# Changing a nanobody against a winged helix-turn-helix regulator

The target was a winged helix-turn-helix transcriptional regulator from Bosea: MKTEDMLIGALLRVPAQAIQRRLIKELNAAGFDELRLPHMAVLQFPGPDKVRPGTLAERAGVSKQAINQLLRSLEGFGYIVRSDVQGEGGARLIHFTERGHAAFSKMVDVLRDIEREWSTELGPERFAQLKALLFLVWDSPLAR

The starting binder was a nanobody of 112 residues: EVQLVESGGGLVQAGGSLRLSCVASGITLGGFPIAWYRQPPGNERDWVATIWRRSTDYADSVKGRFTVSRDNAKNTLYLQMNSLEPEDTATYYCWDQLNRIWGQGTLVTVSS

The two are predicted to dock like this:
Amino acid sequence: MKTEDMLIGALLRVPAQAIQRRLIKELNAAGFDELRLPHMAVLQFPGPDKVRPGTLAERAGVSKQAINQLLRSLEGFGYIVRSDVQGEGGARLIHFTERGHAAFSKMVDVLRDIEREWSTELGPERFAQLKALLFLVWDSPLAR
Amino acid sequence: EVQLVESGGGLVQAGGSLRLSCVASGITLGGFPIAWYRQPPGNERDWVATIWRRSTDYADSVKGRFTVSRDNAKNTLYLQMNSLEPEDTATYYCWDQLNRIWGQGTLVTVSS
Repeated sequence: MKTEDMLIGALLRVPAQAIQRRLIKELNAAGFDELRLPHMAVLQFPGPDKVRPGTLAERAGVSKQAINQLLRSLEGFGYIVRSDVQGEGGARLIHFTERGHAAFSKMVDVLRDIEREWSTELGPERFAQLKALLFLVWDSPLAR
Repeated sequence: EVQLVESGGGLVQAGGSLRLSCVASGITLGGFPIAWYRQPPGNERDWVATIWRRSTDYADSVKGRFTVSRDNAKNTLYLQMNSLEPEDTATYYCWDQLNRIWGQGTLVTVSS
């Protein structure tokens, strides 16, 4: 075992990428055939419902233009719509359609399945410890 | 069992301020988006604000007047409401997006 030979960034990225690939696979299998890996920038938990495009870009670490292209794609496939609310700044809230809610609900179910699989593989106590350590970092200065 | 309990509502004059609290039990706040909604008398529930991590979003009608915040040590979500208007009169609810659970609500009445 060569944990000391691995940097934390790779240890986090590889499992995270595997989760995203599994999510797309399972979503496509459930009848959401239009979804592709780039859409996860918008759809990743907690999702785009009642969120402005600028906030989504910030969460995903990408440009506002990149997020807007993905939003147009998802809108075209019938997963989201934009609010008709007129306001200062011009940005409109994103809302899920019924299809969008269904896809997101399926995604959350798959995430729960993944957590059960990890708990089984690592043991419940170790999995709980892993989540607890990640949670300490998640909303801390280390995650700026 | 996940529960959300709102408090801090009451009668306040227009221009006044009020701070609402939403205490969670059965789940730790912070790992999922949590929102405030409000239901004016005889109307549908309207979205007010959402917080997730350090990201916040507000409905245009409350932007600049309301501030949502979270205290992880107390497992509590707050809504600071300033410059209240009679149109802000409503029952205010917490919404947990992950578990799809509403709180029971706290009534805010803004008198002119």

The site spanned helices and loops. Binder F32, P33, W52 and L98 rested on a largely nonpolar patch around target F45, P46 and W138, while binder D57 and D60 formed salt bridges with target R52.

All structures and effects on binding here came from computation, not experiment. Each mutant was built on and compared with the template, the best design up to that point. Numbering is sequential along each chain rather than by an antibody scheme, and residues are the binder's unless marked as the target's.

## G31S/R53I

G31 in CDR1 grazed target F45, F135 and W138, while R53 in CDR2 hydrogen-bonded to the backbone of target W138 and A143. The double mutant was predicted to bind far less tightly than the template. It could not be placed reliably on the target. Losing the arginine's bonds was a plausible cause, but neither change was tried alone.

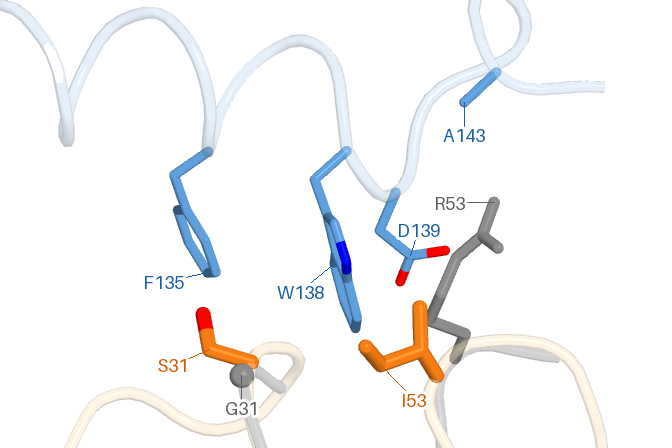
G31S/R53I laid onto the template's pose near target F135, W138, D139 and A143, with old side chains gray, new ones orange and target residues blue. Each close-up shows one of several predicted models, with close polar atoms joined by dashes; the description keeps to bonds found in a majority of the models.

## G31Y

The same glycine, only lightly touching the target's aromatic rings, became tyrosine. This mutant was expected to bind about as avidly as the template and was not kept. Y31 met target F135, but Y37 left target K50 and R54 lost its salt bridge to target D139, perhaps cancelling the gain.

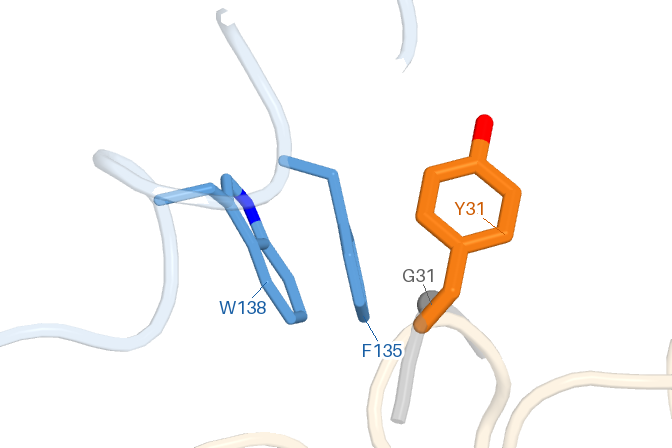
G31Y beside target F135 and W138.

## S55F

S55 in CDR2 scarcely reached target T55. Predicted binding improved after S55F, and the mutant became the template. The ring lay against target T55, E58 and R59, probably covering nonpolar parts of these helix side chains that serine had left exposed. R53 gave up its bond to target A143.

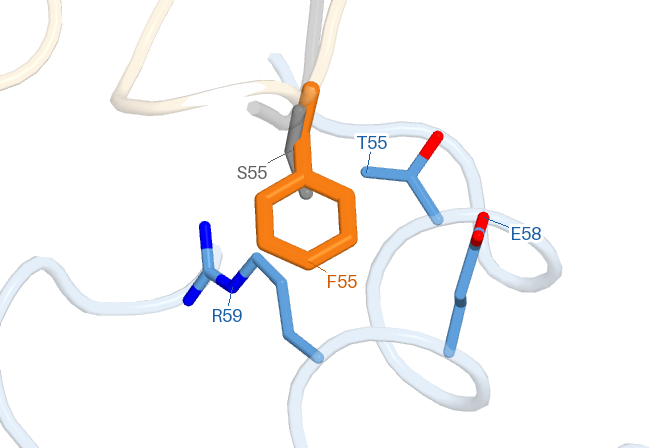
S55F beside target T55, E58 and R59.

## T50I/L98Y

T50 in CDR2 had no lasting contact, and L98 in CDR3 rested on target F45. With both changes installed, the mutant was modelled as an inferior binder. I50 only brushed target K50, which Y37 no longer met. Y98 stayed on target F45 and added a hydrogen bond to target R112. The contacts did not reveal which change was responsible.

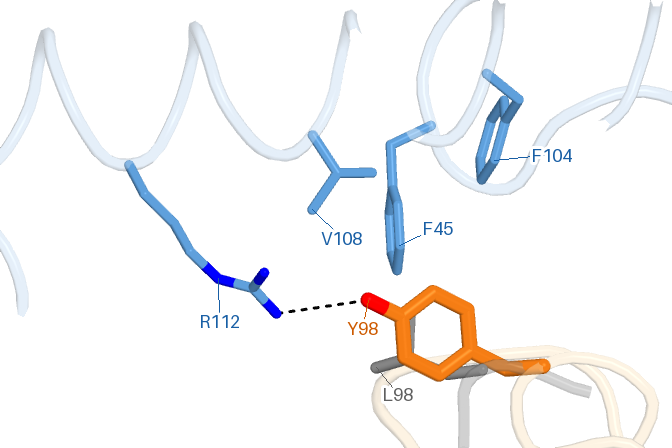
L98Y among target F45, F104, V108 and R112.

## D57N

In this template, D57 in CDR2 lay against target T55 and hydrogen-bonded to it. The prediction for D57N was essentially unchanged binding, and the template stood. N57 only skimmed target K50, V51, R52 and T55. A new bond from the L98 backbone to target R112 may have compensated.

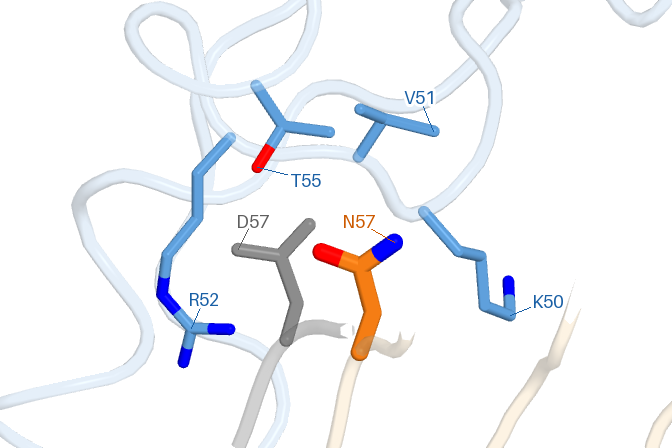
D57N near target K50, V51, R52 and T55.

## W52Y/F55S

W52 in CDR2 contacted target P46, R59 and W138, while F55 covered target T55, E58 and R59. The double mutant was predicted to underperform the template. Y52 lost target R59, and S55 hardly met the helix. Undoing S55F probably contributed, leaving the effect of W52Y uncertain.

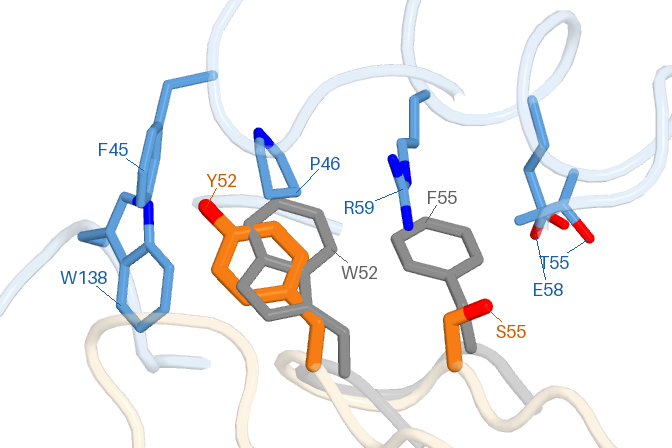
W52Y/F55S with target F45, P46, T55, E58, R59 and W138.

## G31Y/P33E

In CDR1, G31 brushed target F45 and W138, and P33 sat on target P46. Together, the changes were predicted to give tighter binding than the template, and both were carried forward. The binder shifted, with Y31 settling against target F45, F135 and W138 and the G30 backbone bonding to target W138. E33 stayed on target P46 and formed a salt bridge with target R59. Since G31Y alone had been neutral on an earlier template, the glutamate may have helped to seat the ring.

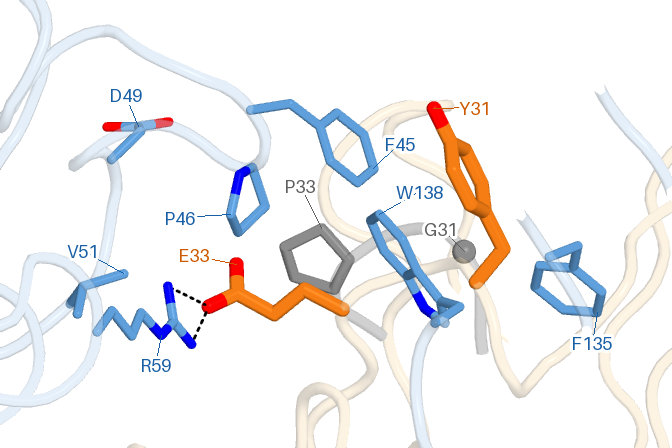
G31Y/P33E near target F45, P46, R59, F135 and W138.

## Q97K

Q97 in CDR3 lay against target D49 and hydrogen-bonded to it. The lysine mutant was expected to bind more avidly and became the template. K97 bonded to the backbone of target P46, G47 and D49. Loop carbonyl oxygens suit an ammonium group, which probably outweighed the nearby positive charge of target R59.

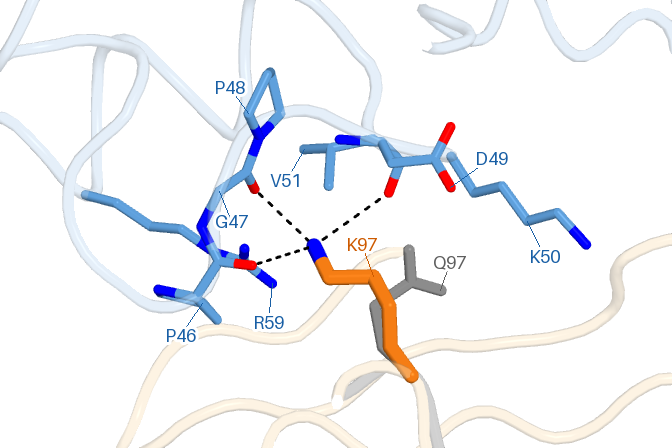
Q97K beside target R59 and the target loop from P46 to V51.

## K97S

Serine replaced the lysine that held the backbone of target P46, G47 and D49. Computed binding deteriorated sharply. S97 made no lasting contact, presumably being too short to reach the loop.

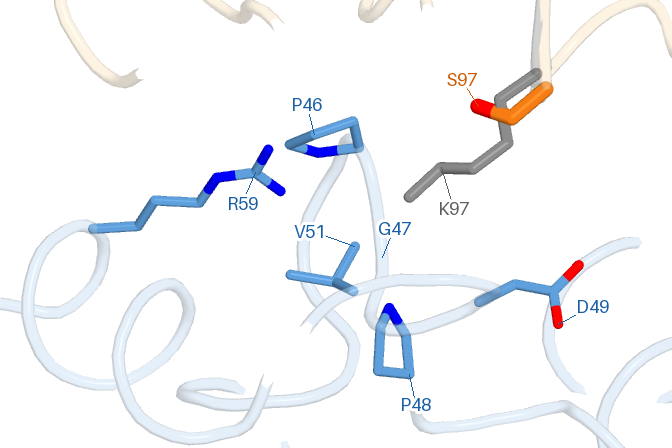
K97S near target P46, G47, P48 and D49.

## Y58T

Y58 in CDR2 hydrogen-bonded to target R52 through its own backbone. With threonine installed, the mutant was predicted to be an equivalent binder and was not adopted. The bond persisted, suggesting that the ring contributed little.

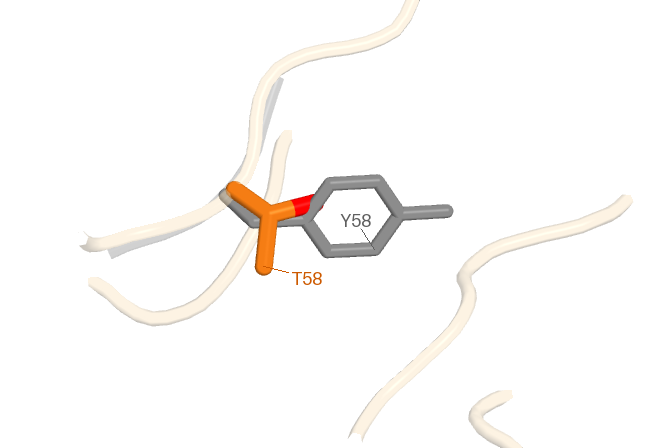
Y58T, with no target residue near enough to draw.

## D57S

D57 now had a salt bridge to target R52 as well as its bond to target T55. The prediction for D57S was greatly reduced binding. S57 bonded instead to the backbone of target K50, and the binder shifted, parting Y31 from target F45, E33 from target R59 and W47 from target R52. The aspartate seemed to anchor the whole pose.

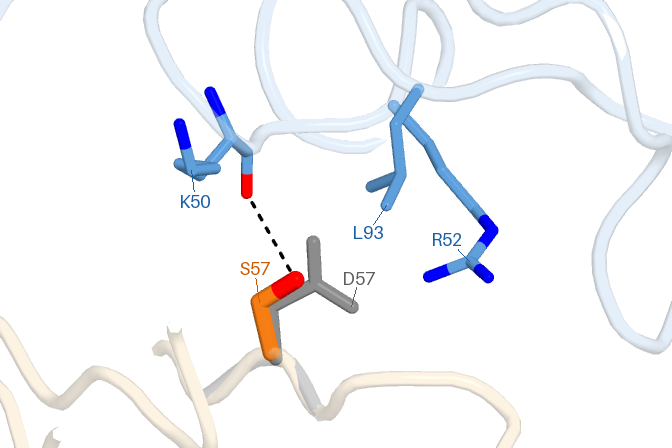
D57S near target K50, R52 and L93, with the old binder laid onto the new pose.

## D57N on the later template

Asparagine again replaced D57, this time a partner of both target R52 and T55. The mutant was predicted to underperform the template by a wide margin. N57 made only glancing contacts, and the binder shifted with the same losses as after D57S. The earlier tolerance probably reflected a template with no salt bridge to lose at this position.

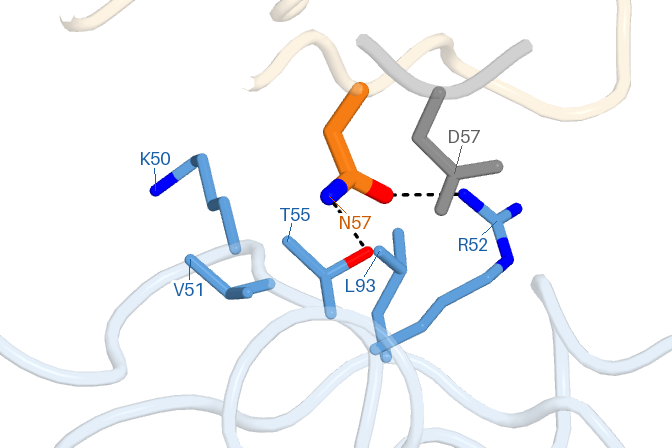
D57N among target K50, V51, R52, T55 and L93.

## D57Y/A59T

D57 held target R52 and T55, while nearby A59 grazed target R52 and G89. The double mutant was predicted to bind far less tightly than the template. Y57 lay on target V51 and T55 and bonded to target R59, while T59 made no stable contact. The binder shifted and E33 lost its salt bridge. The resemblance to D57S and D57N pointed to position 57, although A59T was never tried alone.

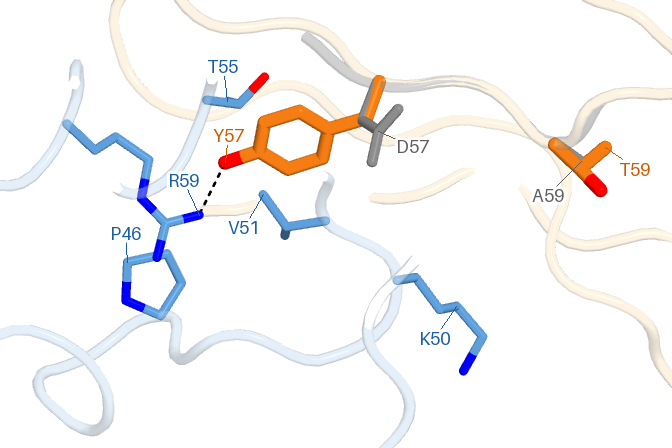
D57Y/A59T near target P46, K50, V51, T55 and R59, with the old binder laid onto the new pose.

## Y31G

Y31, seated against target F45, F135 and W138, reverted to glycine. The mutant was expected to bind less avidly than the template. G31 merely brushed target F45, and T28, G30 and W52 also lost contacts. In this setting, the tyrosine appeared both to fill the aromatic patch and to support its neighbours.

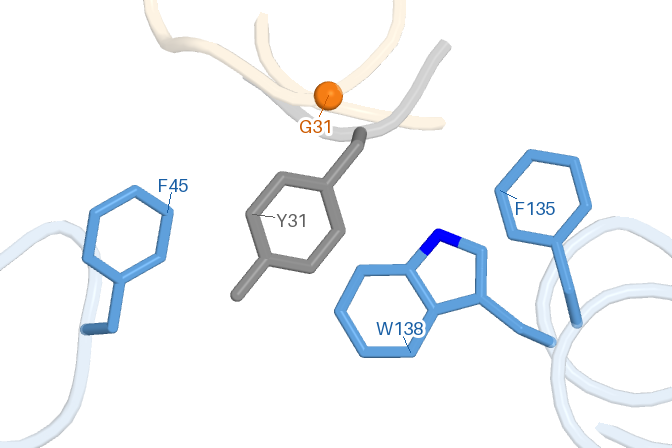
Y31G beside target F45, F135 and W138.

## W52F

W52 lay against target F45, P46, R59 and W138. Modelled binding remained comparable after W52F, and tryptophan was retained. Phenylalanine reached the same residues, suggesting that a smaller aromatic ring sufficed.

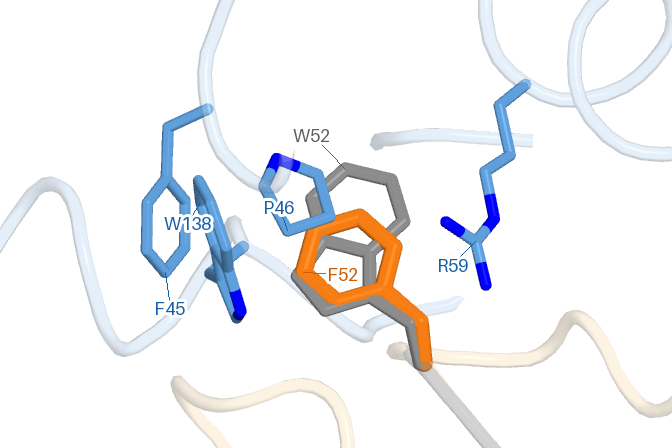
W52F among target F45, P46, R59 and W138.

## W52E/K97L

W52 covered the nonpolar patch, and K97 bonded to the loop around target G47. With both changes installed, the mutant was predicted to be a far inferior binder. No dependable pose emerged. Glutamate probably suited the patch poorly, and a leucine side chain cannot donate hydrogen bonds, but their effects could not be separated.

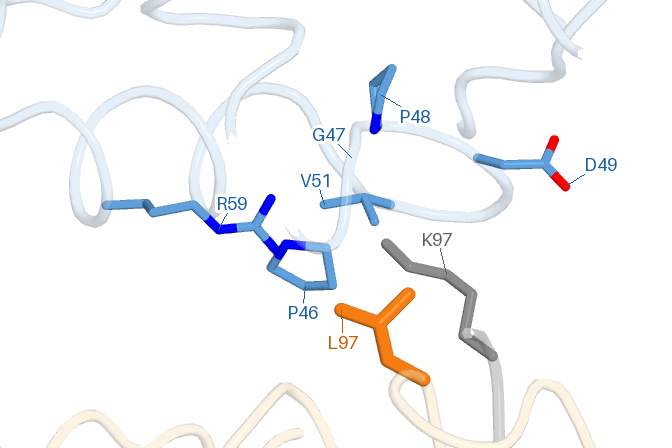
K97L near target P46, G47, D49 and R59.

## G30Y/D57E

The G30 backbone bonded to target W138, and D57 held target R52 and T55. The prediction for this pair was much weaker binding. Y30 bonded to target D139, and E57 kept both of the aspartate's partners. Yet the binder shifted, separating T28 from target F135, Y31 from target F45 and W47 from target R52. The longer acid, the bulky ring or both may have displaced it.

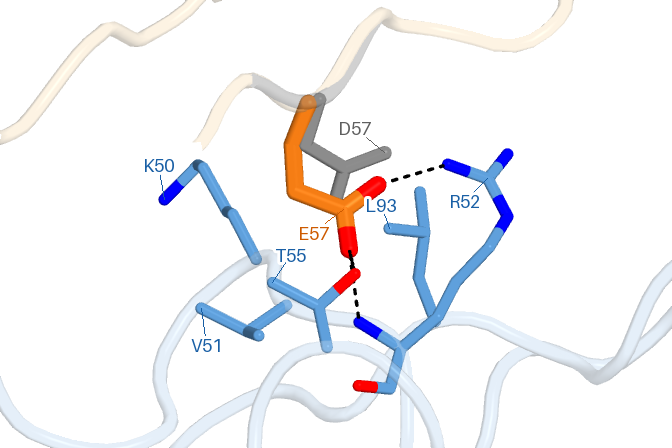
D57E near target K50, V51, R52, T55 and L93, with the old binder laid onto the new pose.

## G31Y/P33E/S55F/Q97K

The best design carried these four changes and was predicted, with a confidently modelled interface, to bind far better than the starting nanobody: EVQLVESGGGLVQAGGSLRLSCVASGITLGYFEIAWYRQPPGNERDWVATIWRRFTDYADSVKGRFTVSRDNAKNTLYLQMNSLEPEDTATYYCWDKLNRIWGQGTLVTVSS

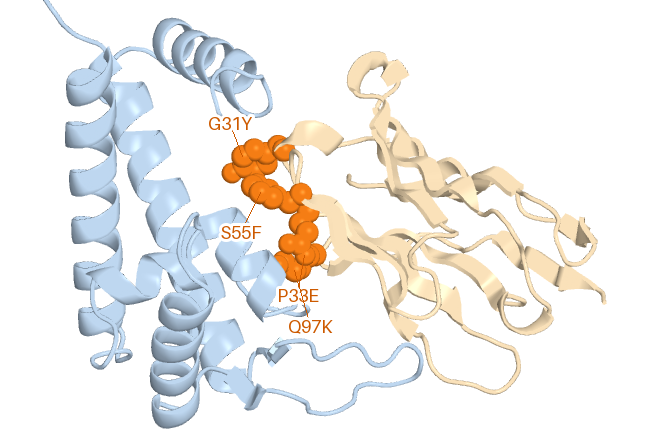
The final complex, with the target pale blue, the binder pale orange and the side chains of G31Y/P33E/S55F/Q97K as orange spheres.

## What this target wants from a binder

The predictions favored aromatic side chains at three positions: tyrosine at 31 against target F45, F135 and W138, tryptophan or phenylalanine at 52 beside it, and phenylalanine at 55 against target E58 and R59. Around these they favored lysine at 97 for the backbone of the target loop and aspartate at 57 for target R52. Glutamate at 33, paired with target R59, and arginine at 53, bonded to the target backbone, also belonged to the preferred interface, though neither was tested alone. Position 58, which bonded through its backbone, tolerated threonine.

The predictions argued against small side chains at 31, 55 and 97, and against replacing D57 in the final pose. Every mutant that replaced it there shifted the binder and gave up contacts elsewhere, even when the new side chain formed bonds of its own.